Designing a minibinder against a bacterial DUF2958 protein

The target was a bacterial DUF2958 domain-containing protein, and the binder was an 87-residue helical minibinder.

Target sequence: MITLPCHHDDDLLPPALERQIPSLGATDGQGGDAVAWARLFAPGTGWSWYVTEYDGQDTCFGLVVGFEAELGYFSLKELRETGLVKRDRSFRPRPLRELPDCPERLKGVR

Starting binder: DEELEAQLEEAIEEAEEVIEMMEEALESGDPEAREEAEEAASEFFGALREYWREARGDPRLRRRVERLALEFRFEIEEIREEGEERQ

A model of the two together, with the target as the first chain:
């Protein structure tokens, strides 16, 4: 089978990784213990998106580091449309509290 | 909020003005002009943050402000890199 190089726009979340990410709501109450499965980022801007939950289609939940660092929802389609966001290929799954970008209010929650 | 949405057009225009100011400052080679452009960029980004905070009740508007801020930061960084290449 000839696979198109960009057959799916999952450079941000490869299929194997998508299957490991829990559904929306699954990390409720975990705070800093919630596992970030991926880091997405826009080079040169200081902005990052850490994925802790995913609905299998488009909507993610996780730590959004932009104007401020806070938990929130974000759209893979919207990130792809910017043309500026990449997946951090060196990132290994780890709890939010271990991230340098994690705000202090999440680090104290156990 | 209708007034918050109307501010987006003004923010887009201001972003373009600040980007142009940065480009002109780096082309001139004048250190004082560069310092002024850098300050304007910093102040504008702070204004975008306040706008984003005010848009807390409008998730769609928030995402539009975030996209503008992201694109602005990217353009400014590209201009800075071009200035370094001229040296």
């Amino acid at each position: 089978m000839i696979t198109l190089p960009c057959h799916h726009d999952d450079d941000l979340l490869p299929p194997a990784l998508e299957r490991q990410i829990p559904s929306l709501g699954a990390t409720d109450g975990q705070g800093g213990d919630a596992v970030a499965w991926a880091r997405l980022f826009a080079p040169g801007t200081g902005w990052s998106w850490y994925v802790t939950e995913y609905d299998g289609q488009d909507t993610c939940f996780g730590l959004v580091v932009g104007f401020e660092a806070e938990l929130g929802y974000f759209s893979l389609k919207e990130l792809r449309e910017t043309g500026l966001v990449k997946r951090d290929r060196s990132f290994r799954p780890r709890p939010l509290r271990e991230l340098p970008d994690c705000p202090e209010r999440l680090k104290g929650v156990r | 909020d209708e007034e918050l949405e109307a501010q987006l057009e003004e923010a887009i225009e201001e972003a373009e003005e600040v980007i142009e100011m940065m480009e002109e400052a780096l082309e001139s080679g004048d250190p004082e002009a560069r310092e002024e452009a850098e300050e304007a960029a910093s102040e504008f980004f702070g204004a975008l943050r306040e706008y984003w905070r005010e848009a807390r009740g409008d998730p769609r508007l928030r995402r539009r402000v975030e996209r503008l801020a992201l694109e602005f930061r990217f353009e400014i960084e590209e201009i800075r890199e071009e200035g370094e290449e001229r040296q």

The target's site combined strand residues, including Trp47, Trp49 and Glu70, with loops carrying Gly44, Thr45, Phe67, Glu68 and Leu84, and a helix carrying Glu78, Glu81 and Thr82. The binder's second helix lay against target Phe67 and the nearby glutamates, while its third crossed the tryptophans and the target helix. All structures and binding effects described here were computed, and none was measured. Each round was built on the running best and compared with it.

1. The thing to know about E66R is that it weakened the predicted interaction. On the binder's third helix, Glu66 had rested against target Trp47 and Phe67. Arginine kept Trp47 but exchanged Phe67 for target Val64. Its greater length or reversed charge may have suited the position less well. The starting design remained the running best.

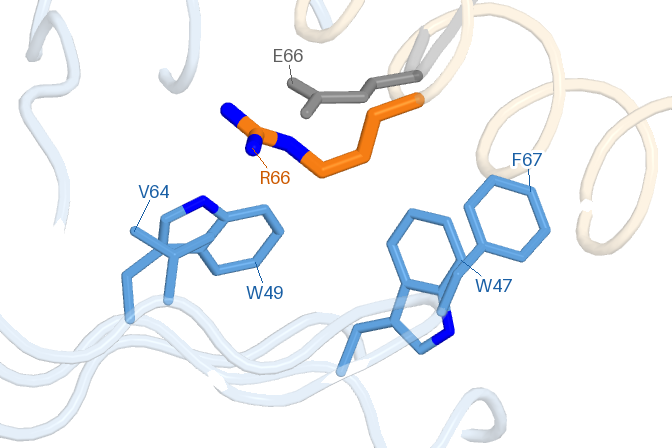
E66R is shown with the old side chain gray, the new one orange, and target Trp47, Trp49, Val64 and Phe67 blue. Only one of the repeated predictions is pictured each time, with dashes for its possible hydrogen bonds; the discussion ignores those that don't recur across predictions.

2. Within the binder, F45Y+V65I increased predicted affinity. On the second helix, Tyr45 kept phenylalanine's contact with target Phe67 and added a hydrogen bond to target Trp47. On the third, Ile65 settled against that same Phe67, which the smaller valine had only grazed. Binder Leu70 also reached target Ala42, while binder Glu66 left target Phe67 and binder Arg67 lost its salt bridge to target Glu81. The hydroxyl and the fuller packing could each have helped, and both substitutions were carried forward.

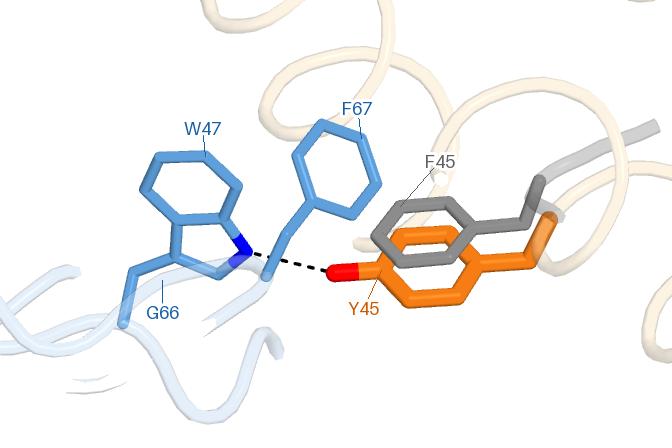
F45Y is shown with target Trp47, Gly66 and Phe67.

3. With R63Q, predicted binding suffered. In the running best, Arg63 on the binder's third helix only brushed target Glu78, whereas glutamine formed a hydrogen bond to it. A positive charge near this acidic residue may have been worth more than a neutral hydrogen bond. Arginine stayed.

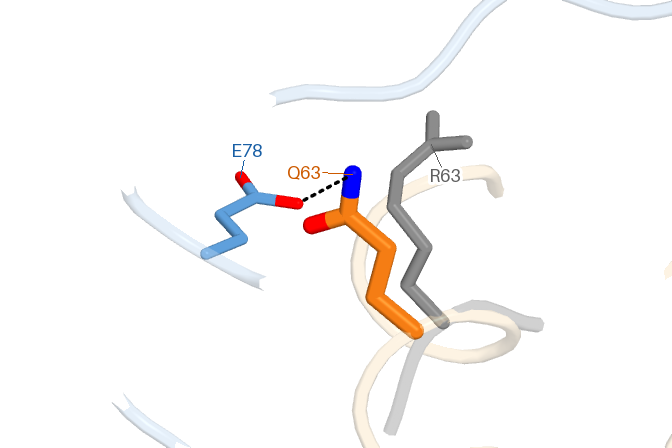
R63Q is shown beside target Glu78.

4. Introducing Y45F+R63K lowered computed binding. Binder Lys63 made a salt bridge to target Glu78, and binder Glu66 regained target Phe67. Binder Phe45 still lay against Phe67 but, lacking a hydroxyl, lost the hydrogen bond to target Trp47. That loss plausibly outweighed the gains, though the substitutions were not separated. The pair was dropped.

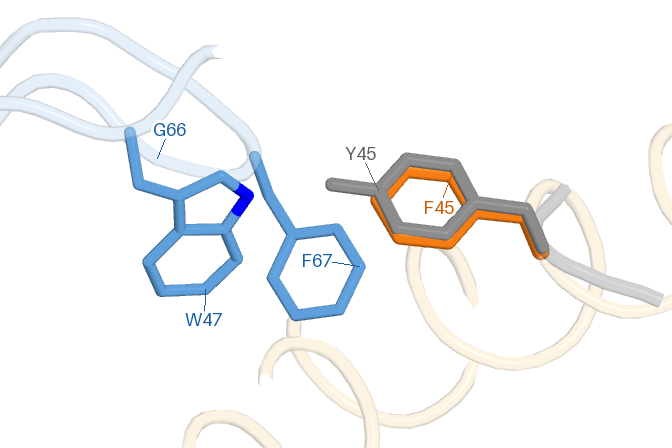
Y45F is shown with target Trp47, Gly66 and Phe67.

5. The Y45F+A69R variant, modelled with the target, was seemingly a far weaker binder. Beforehand, binder Tyr45 had bonded to target Trp47, and Ala69 on the third helix had sat against target Phe67. The variant could not be placed reliably, so its contacts were unknown. Arginine may have been too bulky for alanine's space, compounding the loss of the hydroxyl. Neither substitution was kept.

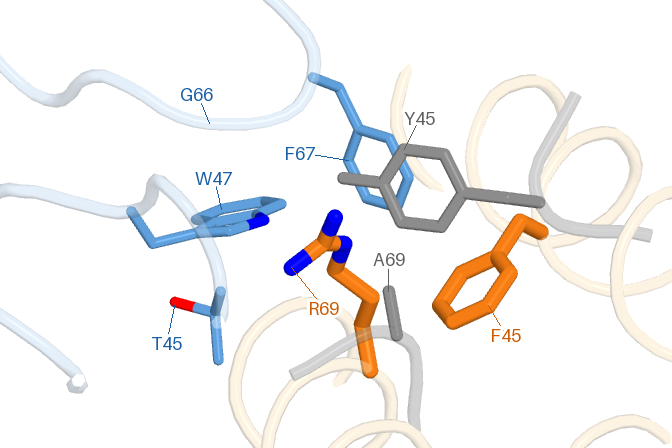
A69R and Y45F are shown with target Thr45, Trp47, Gly66 and Phe67.

6. The point about E85A is that it left the predicted interaction about the same. Near the end of the binder's third helix, neither glutamate nor alanine made lasting contact with the target, so there was presumably little to gain or lose. Glutamate was retained.

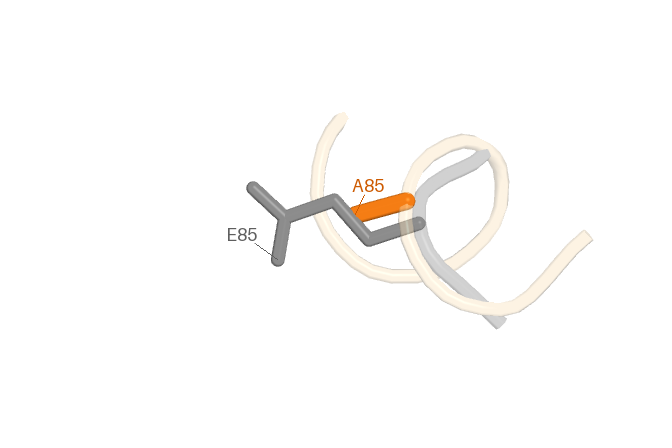
E85A is shown, with no target residue close enough to draw.

7. Within the binder, R63L+E66D sharply decreased predicted affinity. Leu63 only skimmed target Tyr73 and Glu78 and, unlike arginine, offered no charge to complement the glutamate. The shortened Asp66 still met target Trp47. Binder Arg67 recovered its salt bridge to target Glu81 but left target Thr82. Losing the positive charge at binder position 63 may have contributed, as in round 3, but these modest contact changes did not explain so large a fall. The pair was discarded.

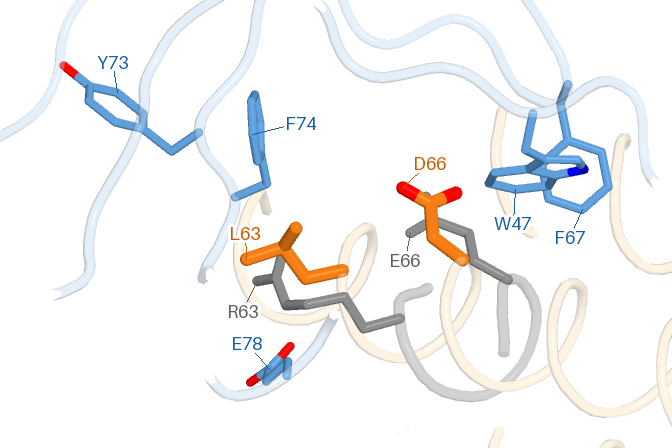
E66D and R63L are shown with target Trp47, Phe67, Tyr73, Phe74 and Glu78.

8. As for Y45R+R53L, predicted binding suffered greatly. Binder Arg45 lost the hydrogen bond to target Trp47 and scarcely reached target Phe67. Further along the second helix, Leu53 could not replace arginine's salt bridge to target Glu68. Binder Leu70 also came away from target Ala42, Thr82 and Leu84, although binder Glu66 regained target Phe67. The disruption thus appeared to spread to the third helix, and the running best stood.

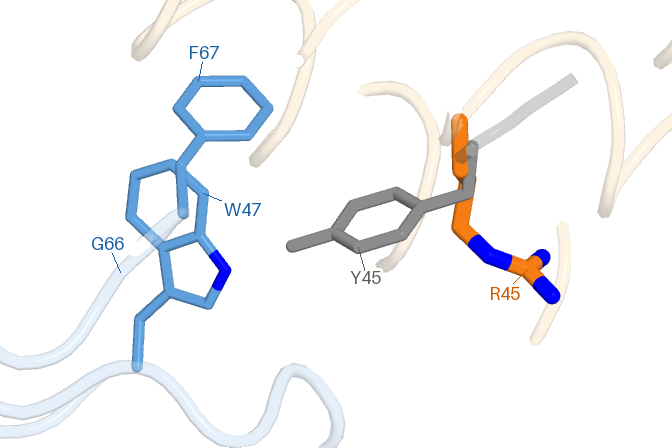
Y45R is shown with target Trp47, Gly66 and Phe67.

9. Introducing I65L left computed binding essentially intact. Leucine, which branches differently from isoleucine, made only glancing contact with target Phe67, while binder Glu66 gained contact with that ring. The two shifts may have offset each other. Ile65 stayed in the binder.

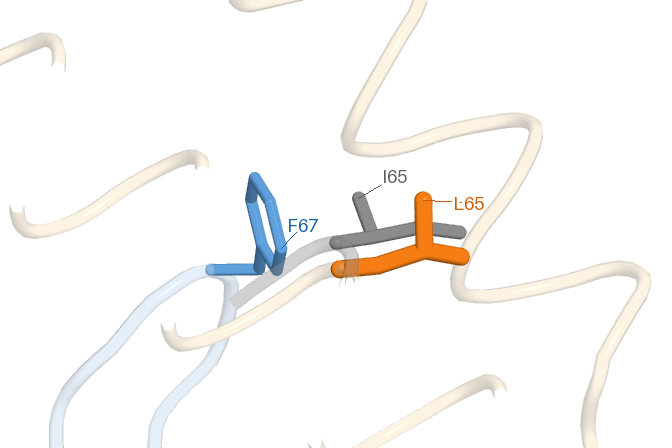
I65L is shown beside target Phe67.

10. Modelled in the complex, W52F+R62I appeared to bind far more weakly. Trp52 on the binder's second helix had spanned target Phe67, Glu68 and Glu70, but the smaller phenylalanine reached only Phe67. On the third helix, Ile62 lost arginine's light contact with target Glu70. Binder Arg56 formed a salt bridge to that glutamate, while binder Ile65 left target Phe67. Losing the broad indole surface, the charge, or both could account for the result. Neither substitution was kept.

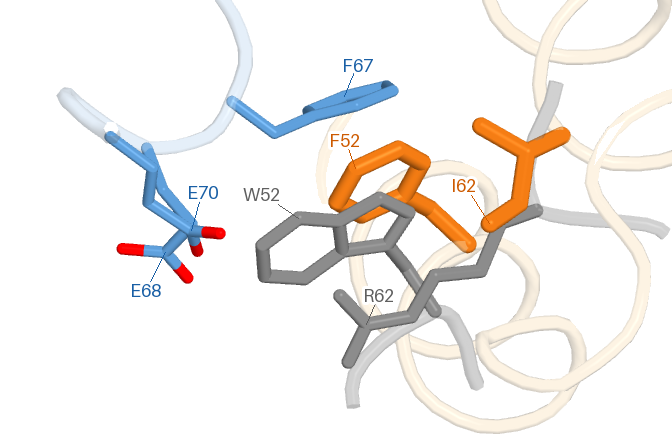
W52F and R62I are shown with target Phe67, Glu68 and Glu70.

11. The thing to know about E77H is that it strengthened the predicted interaction. On the binder's third helix, histidine lay against target Gly44 just as glutamate had, and binder Leu70 lost contact with target Ala42 and Thr82. These contacts did not explain the gain. A flat ring may have suited the glycine backbone, or removing a negative charge may have eased the approach to an acidic site. His77 joined the running best.

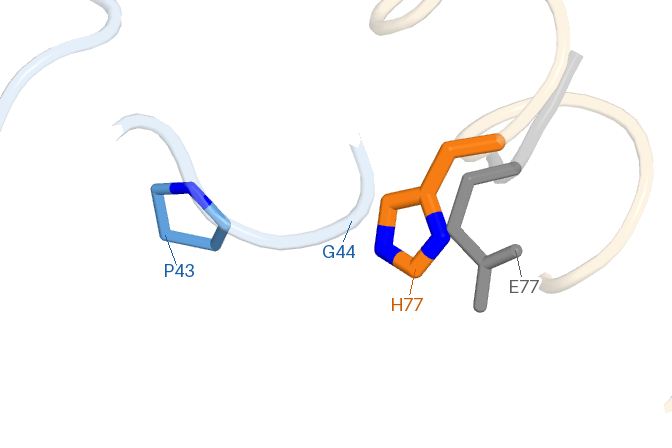
E77H is shown with target Pro43 and Gly44.

12. Within the binder, L48F+R62N decreased predicted affinity. Phe48 on the second helix touched target Phe67, as leucine had, but binder Ile65 lost its hold on that ring. Binder Arg62 had formed a salt bridge to target Glu70 in the running best, whereas asparagine made no stable contact and binder Arg56 took over the pairing. Crowding around the ring or an imperfect replacement of the bridge may have been responsible. The pair was set aside.

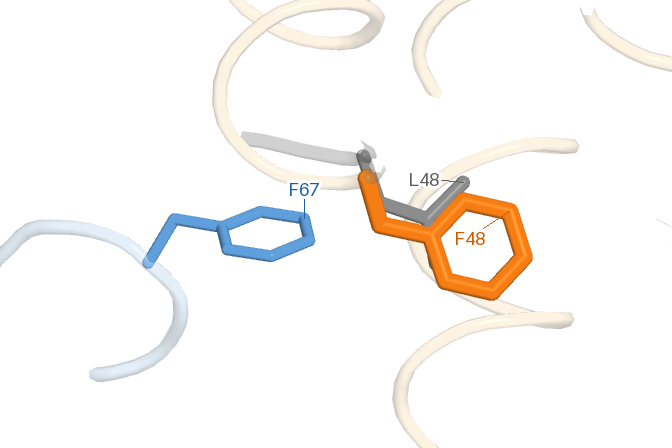
L48F is shown beside target Phe67.

13. With R63K+A69G, predicted binding improved. Binder Lys63 formed a salt bridge to target Glu78, which arginine had only brushed. Binder Gly69, lacking alanine's methyl group, retained just faint contact with target Trp47 and Phe67. The bridge was a plausible source of the gain, but it had also formed in the unsuccessful pair of round 4, and extra room beside the target's rings might have mattered too. Both substitutions were carried forward.

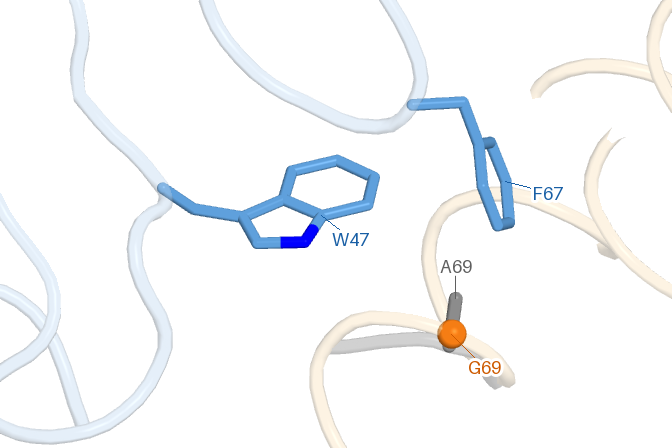
A69G is shown with target Trp47 and Phe67.

14. Introducing L70I+F74I greatly lowered computed binding. In the running best, Leu70 on the binder's third helix nestled among target Thr45, Trp47, Trp49, Leu84 and, once more, Thr82. Isoleucine reached only the tryptophans. One turn along, replacing binder Phe74 preserved contact with target Leu84 but lost target Thr45. Both positions remained hydrophobic, which suggested that this patch depended on shape and reach. The pair was rejected.

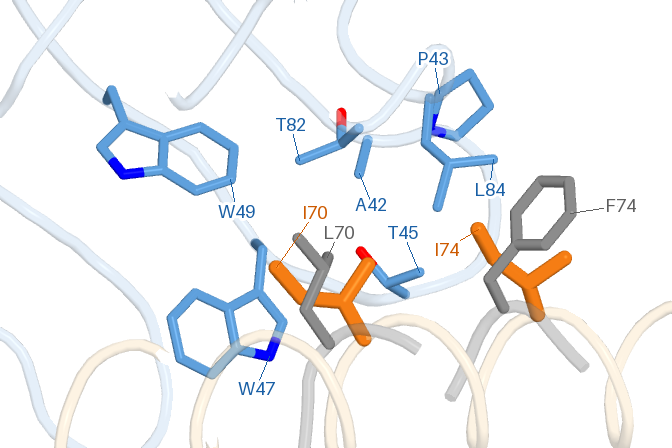
L70I and F74I are shown with target residues including Thr45, Trp47, Trp49, Thr82 and Leu84.

15. The modelled E16R+A47M variant seemed little different as a binder. Position 16 on the binder's first helix and position 47 on its second had no persistent target contact before or after, which probably explained their tolerance of a reversed charge and added bulk. The running best was unchanged.

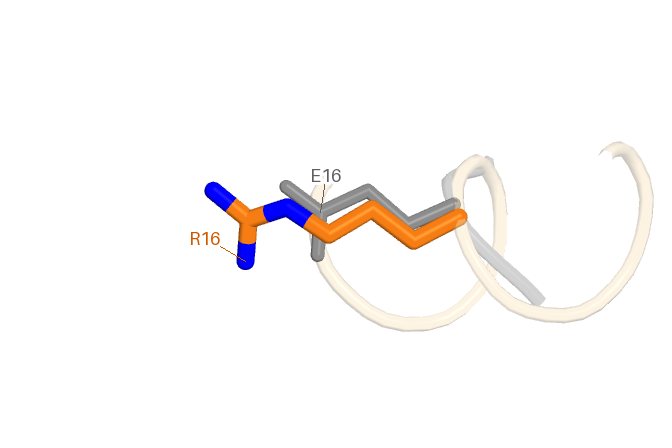
E16R is shown, with no target residue near enough to draw.

16. The point about Y45W+R53F is that it weakened the predicted interaction. Binder Trp45 lay against target Trp47 and Phe67 but lacked tyrosine's hydrogen bond, and binder Phe53 gave up the salt bridge to target Glu68. Binder Arg49 gained a hydrogen bond to the backbone of target Phe67, while binder Phe74 left target Thr45. Extra aromatic surface apparently did not repay the lost polar pairings, and neither substitution was kept.

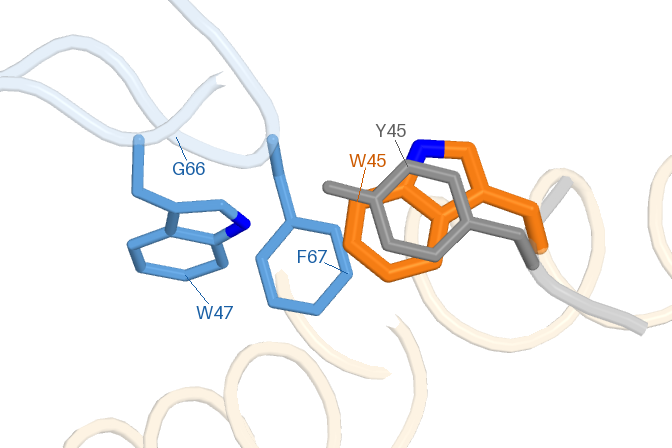
Y45W is shown with target Trp47, Gly66 and Phe67.

17. Within the binder, R49K+E78I did not appreciably alter predicted affinity. Lys49 on the second helix kept arginine's contact with target Phe67, added a hydrogen bond to its backbone, and reached target Glu68. Binder position 78, on the third helix, had no lasting target contact in either form. The added contacts brought no evident benefit, and the pair was not adopted.

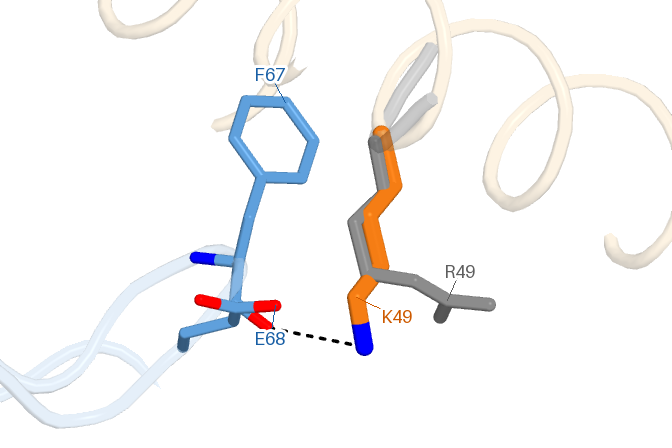
R49K is shown with target Phe67 and Glu68.

18. As for M21V+E23R, predicted binding was essentially unaffected. Both positions lay on the binder's first helix, and neither the old nor the new side chains steadily engaged the target. The running best stood.

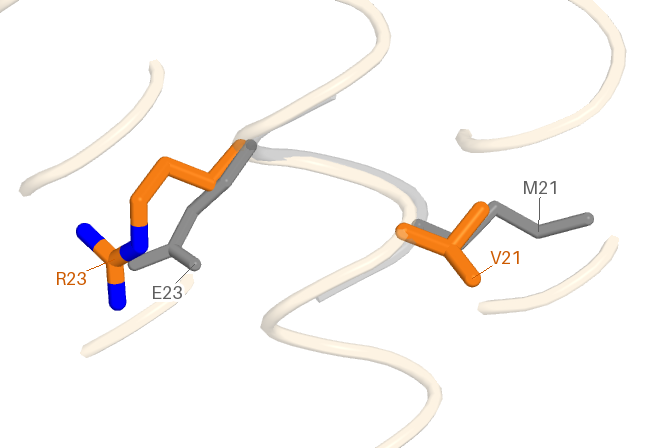
M21V and E23R are shown, with no target residue close enough to draw.

19. Introducing A6R+R49K left computed binding about where it was. Position 6 on the binder's first helix had no stable target contact as alanine or arginine. Binder Lys49 again met target Phe67 and Glu68 and bonded to the Phe67 backbone. Together with round 17, this suggested that lysine and arginine served about equally well here. The pair was not carried forward.

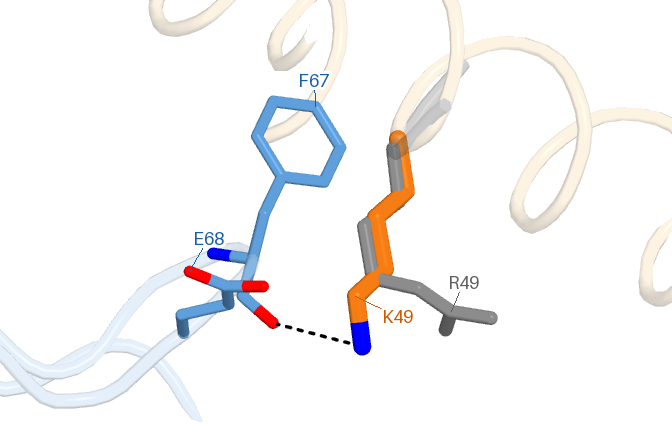
R49K is shown beside target Phe67 and Glu68.

The best design overall came from round 13. It carried F45Y+R63K+V65I+A69G+E77H, had a confidently modelled interface, and was predicted to bind far better than the starting design.

Final binder: DEELEAQLEEAIEEAEEVIEMMEEALESGDPEAREEAEEAASEFYGALREYWREARGDPRLRKRIERLGLEFRFEIHEIREEGEERQ

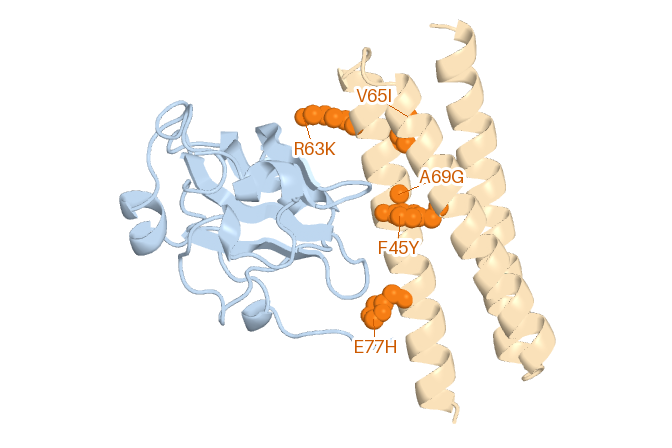
The whole final complex is shown with the target pale blue, the binder pale orange, and side chains that differ from the start as orange spheres.

The predictions favored a binder that surrounded target Phe67 with Tyr45, Leu48, Trp52 and Ile65, with Tyr45 also hydrogen bonding to target Trp47 and binder Glu66 lying against both target rings. Leucine was tolerated at binder position 65, as was lysine at 49. On the neighboring patch, they favored binder Leu70 against the target's tryptophans and Leu84, supported by binder Phe74, and histidine at 77 against target Gly44. Binder Arg73 bonded to the backbone of target Thr45 but was never varied. Around this core, the preferred side chains were positive, with binder Arg53, Arg62 and Lys63 facing target Glu68, Glu70 and Glu78, respectively.

Much of the evidence came from paired substitutions, so individual contributions remained uncertain. With that caution, the predictions favored keeping binder position 69 small and avoiding replacements for Tyr45, a smaller ring at 52, arginine or aspartate at 66, isoleucines at 70 and 74, and uncharged side chains opposite those target glutamates.